Engineer: A lone phenylalanine is the only aromatic residue at this site on a DUF4097 domain-containing protein from Oceanobacillus iheyensis. The target sequence is: MTFDDVVGNITGKTKAGQITFANDHIDQSIQLETGHGKIVLETEQNPANAEFDVQTGSGKIDILGQYTGNTVIGNGENLIKLKTGAGSITIY

The starting design, an 87-residue minibinder, is: GPAAPARYARIRRVVFDPADPEVFLAVPAPPDASLRVSAEGGRPVVELVPAPAPAFSEEILRVGDRPFRVRWWREGNRIVIEIRRLN

Predicted structure:
């Protein structure tokens, strides 16, 4: 499932496959879950105010090349909640 | 620029994996938005378009020889989309 330049608060759930979300900047709440597969968020500008709540059953977590787990940036007003049963989660 | 037109122009399309048996999605949509459902490059695709929207829509989309049930409706300021692979 691939989102390209989708803005506003989104919720998405899949049973299998990669989830890709790409935008110039992420200034919104996002909740994405897959049973199996990667979740990839691509952004040109780092989020200014985000709480990252990320979980994988078996995989690597890489948030902006700096964090490997849950973190808060700025005031954390936008919740970015990502979950996969098996696979990596990458925000870059 | 005006937030609604710029935001609407940037919320263009979502492409689905045809191997995924079930997808559930809720996206923000302006009050005058409808959903275009199509098959492109062997994949289900949905797009927000400025058109009169029904209260509920259900159709069978064929992607090659694979049927998909696509249902969508509005919940508040969001369009909810369910795609299920049929066998």
């Amino acid at each position: 499932m691939t989102f390209d330049d989708v803005v506003g608060n989104i919720t998405g759930k899949t049973k299998a496959g990669q989830i890709t979300f790409a935008n110039d900047h992420i200034d919104q709440s996002i909740q994405l879950e897959t049973g199996h597969g990667k979740i990839v968020l691509e952004t040109e500008q780092n989020p200014a105010n985000a709480e990252f709540d990320v979980q994988t059953g078996s995989g690597k977590i890489d948030i902006l090349g700096q964090y490997t787990g849950n973190t808060v940036i700025g005031n954390g007003e936008n919740l970015i909640k990502l979950k996969t049963g098996a696979g990596s989660i990458t925000i870059y | 620029g005006p937030a609604a037109p710029a935001r609407y122009a940037r919320i263009r399309r979502v492409v689905f994996d045809p191997a995924d048996p079930e997808v559930f999605l809720a996206v923000p949509a302006p009050p005058d938005a409808s959903l275009r459902v199509s098959a492109e490059g062997g994949r289900p695709v949905v797009e927000l378009v400025p058109a009169p929207a029904p209260a509920f829509s259900e159709e069978i989309l064929r992607v090659g020889d694979r049927p998909f049930r696509v249902r969508w409706w509005r919940e508040g300021n969001r369009i909810v989309i369910e795609i299920r692979r049929l066998n």

How do they meet?

Analyst: The structures and effects on binding are a model's informed guesses, and none is measured. The binder's first strand pairs with target Thr2, and its second with target Thr11, Lys13 and Lys15. Binder Val14 and Leu25 rest against that phenylalanine, Phe3.

Engineer: What does Val14→Ile do to the binder?

Analyst: Predicted affinity is about unchanged. Valine touches target Met1 and Phe3. The longer isoleucine keeps Phe3, while binder Leu25 picks up Met1, so the hydrophobic packing seems merely redistributed. The starting design remains the parent, the best so far.

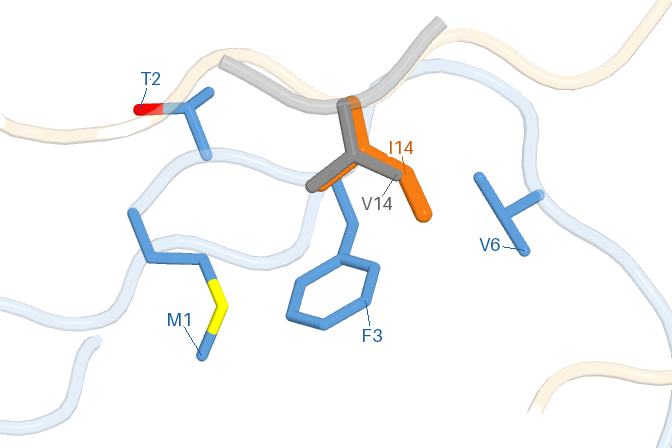
Val14→Ile near target Met1, Thr2, Phe3 and Val6, with the old side chain gray, the new one orange and target residues blue. In every panel, a dashed line is a polar contact in that particular model; the text follows the consensus of the predictions, so the two can differ.

Engineer: And Val27→Gly with Arg78→Tyr?

Analyst: That variant scores below the parent and has no reliable pose. In the parent's second strand, Val27 grazes target Phe3 and Ile10, while Arg78 on the seventh hydrogen-bonds to target Thr11 and the Asn9 backbone. Glycine could loosen the strand and tyrosine may not reproduce those bonds, but the effects cannot be separated.

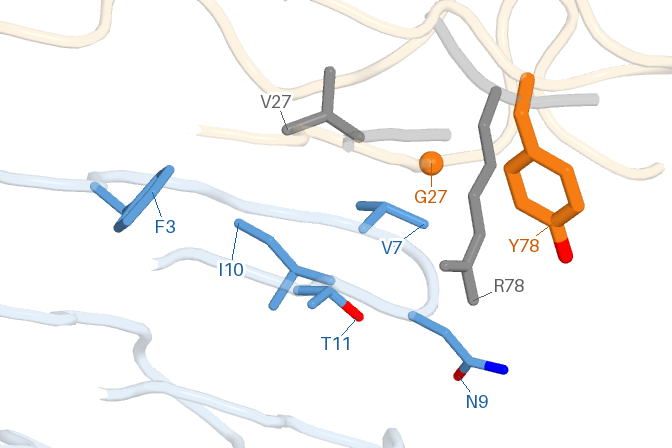
Arg78→Tyr and Val27→Gly near target Phe3, Asn9, Ile10 and Thr11.

Engineer: Ser38→Val, on the third strand?

Analyst: It scores level with the parent. Valine generally suits strands, but neither residue makes lasting contact with the target.

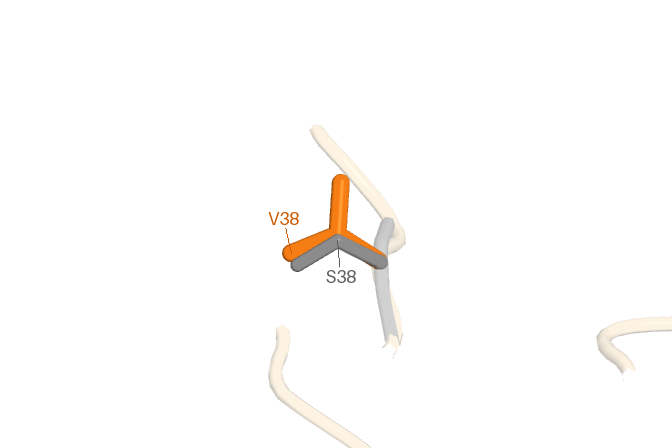
Ser38→Val, with no target residue close enough to draw.

Engineer: Val15→Thr, on the first strand?

Analyst: Predicted binding holds steady. Both residues pair with target Thr2 through the backbone, which probably explains why a polar side chain of similar shape is tolerated. Binder Ile11 loses contact with target Val6 at no evident cost.

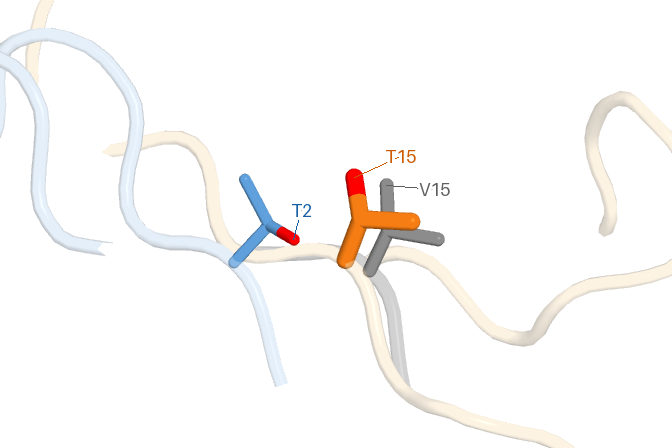
Val15→Thr beside target Thr2.

Engineer: What about Val14→Ile together with Trp72→Arg?

Analyst: Predicted affinity is much higher, and this becomes the parent. Ile14 now reaches target Val6 as well as Met1 and Phe3. Binder Arg10 and Arg13 gain backbone hydrogen bonds to target Val7 and Asp4, and Val27 settles against target Ile10, though Pro28 leaves target Gly8.

Position 72, on the sixth strand, has no lasting target contact with either residue. Since Ile14 alone made no difference, Arg72 appears to matter, by itself or in combination, perhaps by influencing the binder's fold.

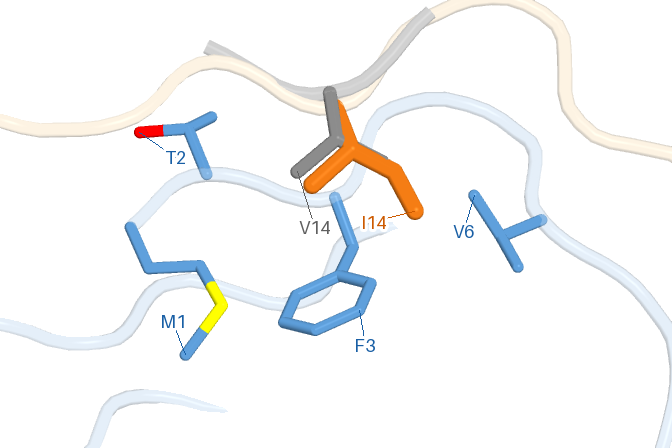
Val14→Ile near target Met1, Thr2, Phe3 and Val6.

Engineer: Val63→Ala, on the fifth strand?

Analyst: The variant ranks alongside the parent, which stays. Position 63 is off the interface, and binder Ile14 slips away from target Met1 without an apparent penalty.

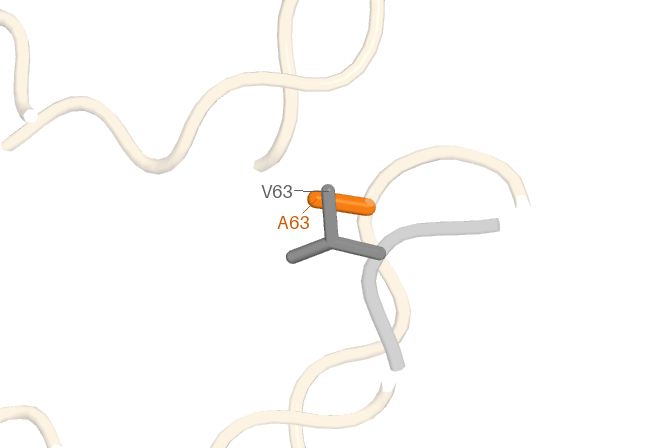
Val63→Ala, with no target residue in drawing range.

Engineer: Arg13→Glu with Val27→Ala?

Analyst: The pair is predicted to destabilize the complex severely, leaving no dependable pose. In the parent, Arg13 pairs its backbone with target Asp4, and Val27 touches target Ile10. Glutamate might be repelled by target Asp4 and Asp5, and alanine offers less packing surface, but this variant alone cannot assign the loss.

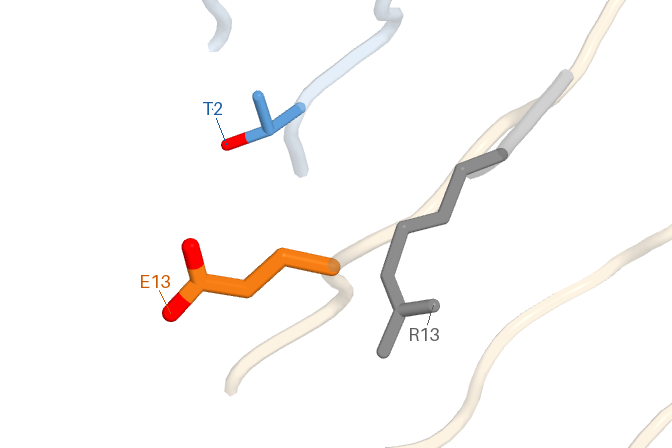
Arg13→Glu near target Thr2, with the variant laid onto the parent's pose.

Engineer: Arg10→Glu with Leu25→Val?

Analyst: This is inferior by the score. Loop residue 10 still touches target Val7 but loses its backbone hydrogen bond there. Val25 keeps target Phe3 and adds Met1, and Pro28 regains target Gly8, yet Ile14 loses Met1 and Val6. The shorter side chain may disturb the hydrophobic cluster, or glutamate may sit poorly near the target's aspartates.

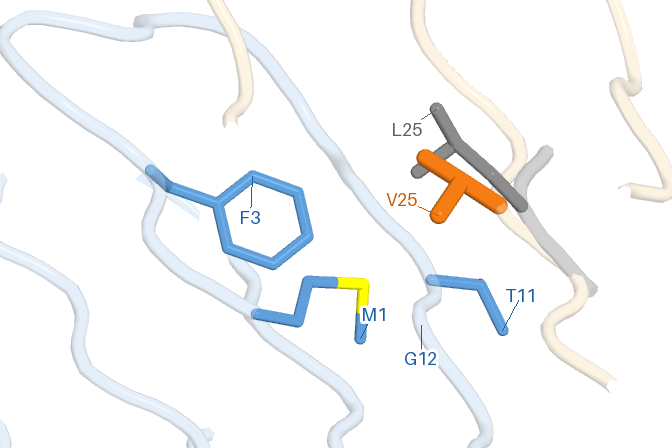
Leu25→Val near target Met1, Phe3, Thr11 and Gly12.

Engineer: Ile11→Arg with Glu22→Gln?

Analyst: Predicted affinity is far lower, and the pose becomes uncertain. The parent's loop residue Ile11 lies against target Val6, while Glu22 both backbone-pairs with target Lys15 and rests on it. The changes put charge at a hydrophobic contact and remove a charge complementary to lysine. Either could be costly.

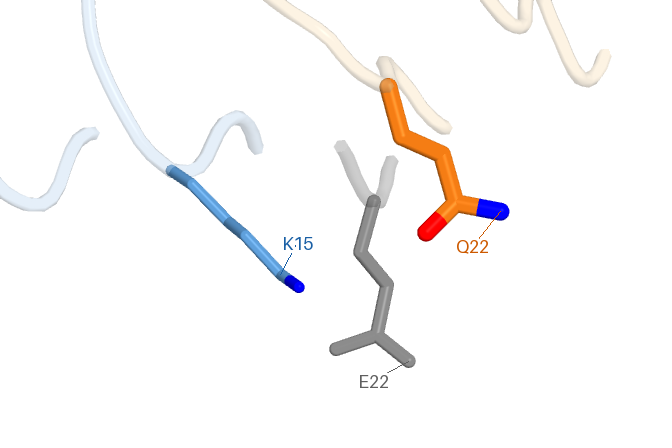
Glu22→Gln beside target Lys15.

Engineer: What does Val27→Ala do by itself?

Analyst: It is predicted to boost binding, and it joins Ile14 and Arg72 in the parent. Where valine pressed on target Ile10, alanine only brushes Asn9 and Ile10. Binder Arg13 also loses its bond to target Asp4, and Pro28 its contact with target Asn9, so the contacts don't explain the gain. The result does suggest that Glu13, alone or alongside alanine, caused that earlier pair's large loss.

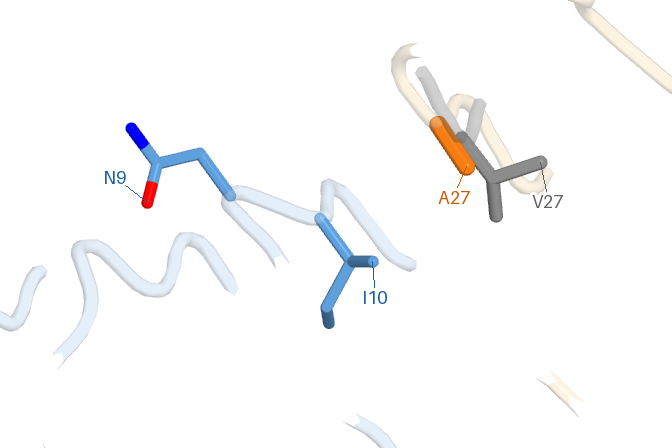
Val27→Ala beside target Asn9 and Ile10.

Engineer: Val63→Ala with Ile79→Val?

Analyst: The new parent and this variant score about equally. Both changes trim hydrophobic side chains on strands, at positions that don't engage the target.

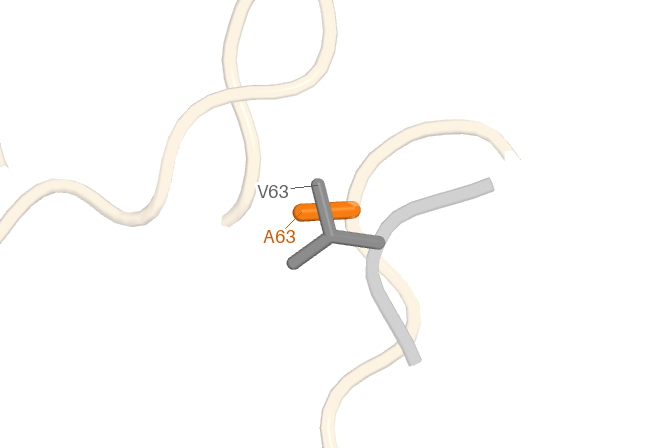
Val63→Ala, with no target residue near enough to show.

Engineer: Ala51→Tyr with Ile79→Val?

Analyst: Predicted affinity barely moves. Neither Tyr51, in a loop, nor Val79 holds a target contact. Elsewhere, binder Arg7 gains a hydrogen bond to the backbone of target Asp27, and Ile14 loses target Met1.

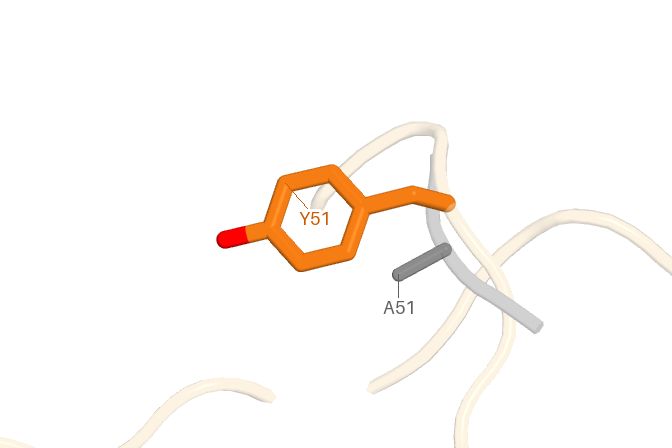
Ala51→Tyr, with no target residue close enough to draw.

Engineer: Val63→Ala alone, on this parent?

Analyst: It is neutral by the score. As with the previous parent, neither valine nor alanine engages the target.

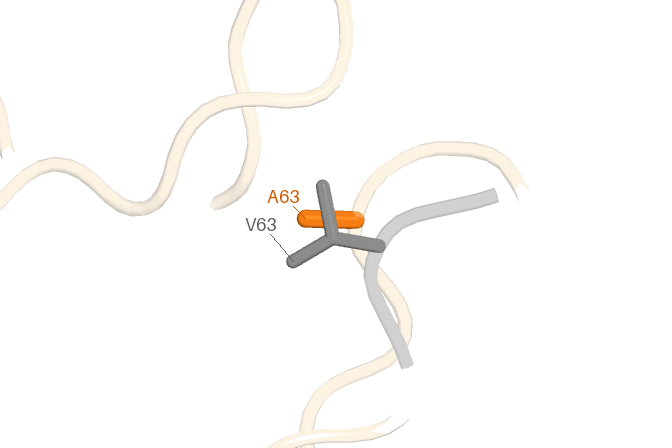
Val63→Ala, shown without target residues because none is nearby.

Engineer: Arg78→Val with Val80→Arg?

Analyst: Together they are predicted to diminish binding. Valine's side chain cannot replace the hydrogen bond from Arg78 to target Thr11, and the arginine two places along the strand finds no steady partner on the target. Ile14 also loses target Met1. The missing bond is a plausible cause, though Arg80 may contribute.

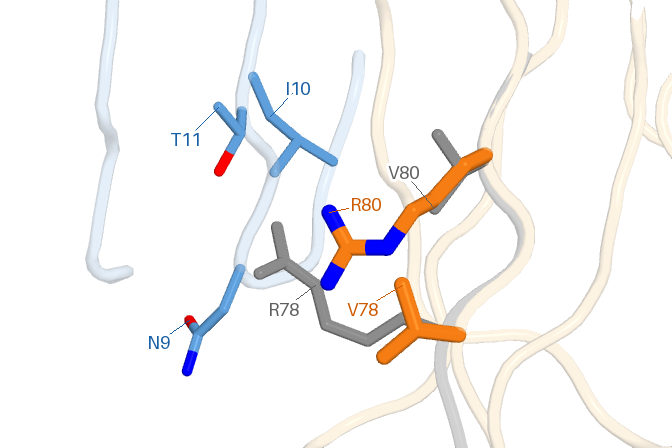
Arg78→Val and Val80→Arg, with target Asn9, Ile10 and Thr11.

Engineer: Ala29→Leu with Val63→Ala?

Analyst: The variant scores below the parent. Neither position engages the target, and binder Arg13 and Pro28 actually regain their contacts with target Asp4 and Asn9. Because Ala63 alone is neutral, the bulkier leucine in the loop is the likelier cause, although the contacts don't show why.

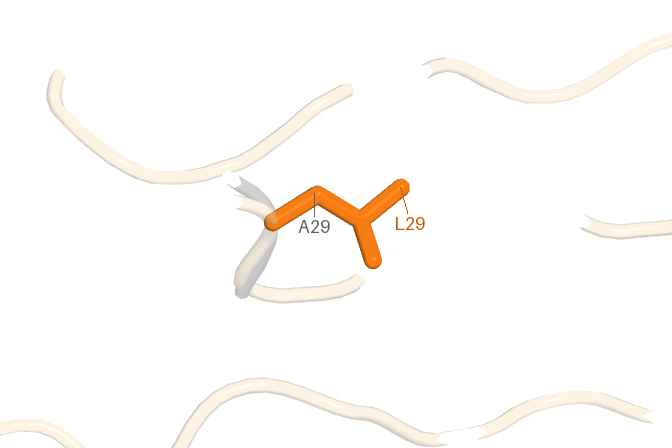
Ala29→Leu, with no target residue in drawing range.

Engineer: Asp20→Ile with Leu25→Phe?

Analyst: Predicted affinity is much lower, with no trustworthy pose. The parent's loop residue Asp20 nestles against target Thr14 and Ala16 and hydrogen-bonds to the backbone of Lys15 and Ala16, which an isoleucine side chain cannot do. Phenylalanine may also crowd target Phe3, where Leu25 fits. Neither change is isolated.

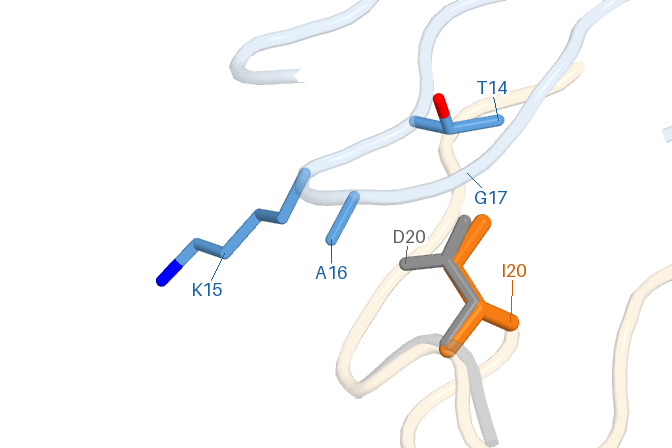
Asp20→Ile near target Thr14, Lys15, Ala16 and Gly17, with the variant laid onto the parent's pose.

Engineer: Ile79→Val alone?

Analyst: It scores on a par with the parent. Unlike its neighbor Arg78, this position stays clear of the target. Ile14 again lets go of target Met1, a contact that seems dispensable.

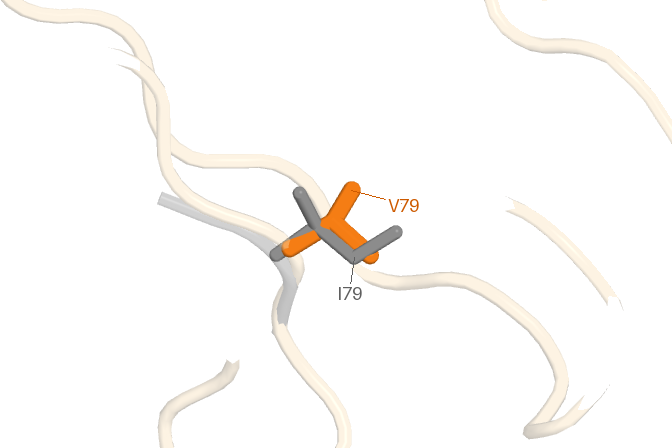
Ile79→Val, with no target residue near enough to show.

Engineer: Leu48→Ser with Asn77→Asp?

Analyst: Predicted affinity is much the same, so the parent stays. Neither the fourth-strand position 48 nor the loop position 77 engages the target, yet the pose shifts. Binder Ala9 and Ile11 meet target Ile10, Arg10 trades its backbone bond with target Val7 for one to Asn23, and Ile14 leaves Met1 and Phe3. The new contacts may offset those lost.

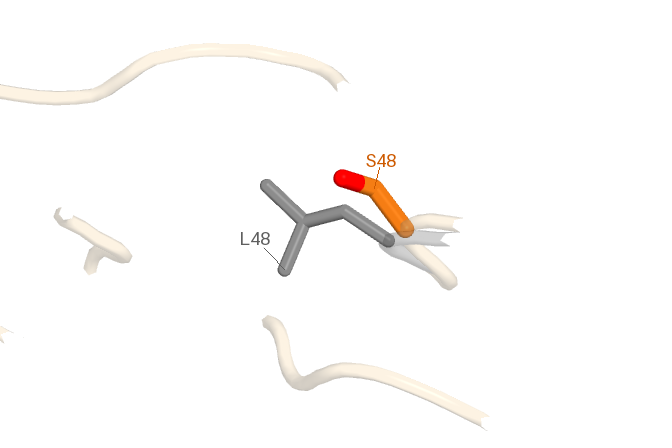
Leu48→Ser, with the old binder laid onto the new pose and no target residue close enough to draw.

Engineer: Which design is best overall?

Analyst: The one carrying Val14→Ile, Val27→Ala and Trp72→Arg, which scores far above the start and has a confidently predicted interface. Its sequence is: GPAAPARYARIRRIVFDPADPEVFLAAPAPPDASLRVSAEGGRPVVELVPAPAPAFSEEILRVGDRPFRVRRWREGNRIVIEIRRLN

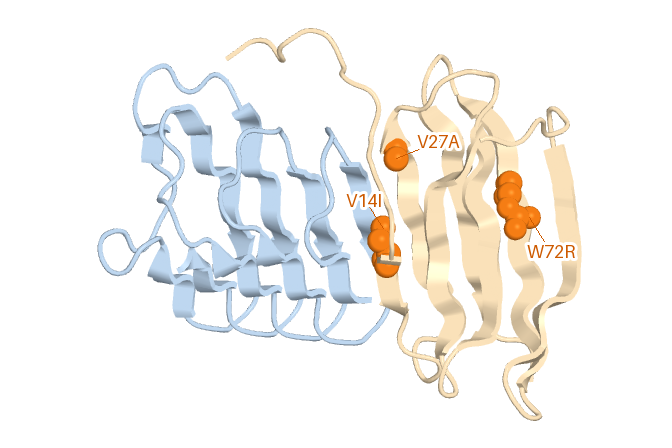
The final complex, with the target pale blue, the binder pale orange and side chains that differ from the start as orange spheres.

Engineer: So what does this target want from a binder?

Analyst: The predictions favor backbone pairing, from binder residues 10 and 15 to target Val7 and Thr2, and from 22, 24 and 26 to target Lys15, Lys13 and Thr11. They favor hydrophobic side chains over the target's Met1, Phe3 and Val6, supplied by Ile14, Phe16 and Leu25. Polar anchors complete the interface: Asp20 at the target's Lys15 and Ala16 backbone, Glu22 in a salt bridge with Lys15, and Arg78 at Thr11. Alanine is preferred to valine at 27, and Arg72 is favored alongside Ile14 despite lying off the interface.

The predictions argue against glutamate at 10 or 13, arginine at 11, resizing Leu25, leucine at 29 and replacing the polar anchors. Those cautions all come from paired changes, so each residue's share remains uncertain.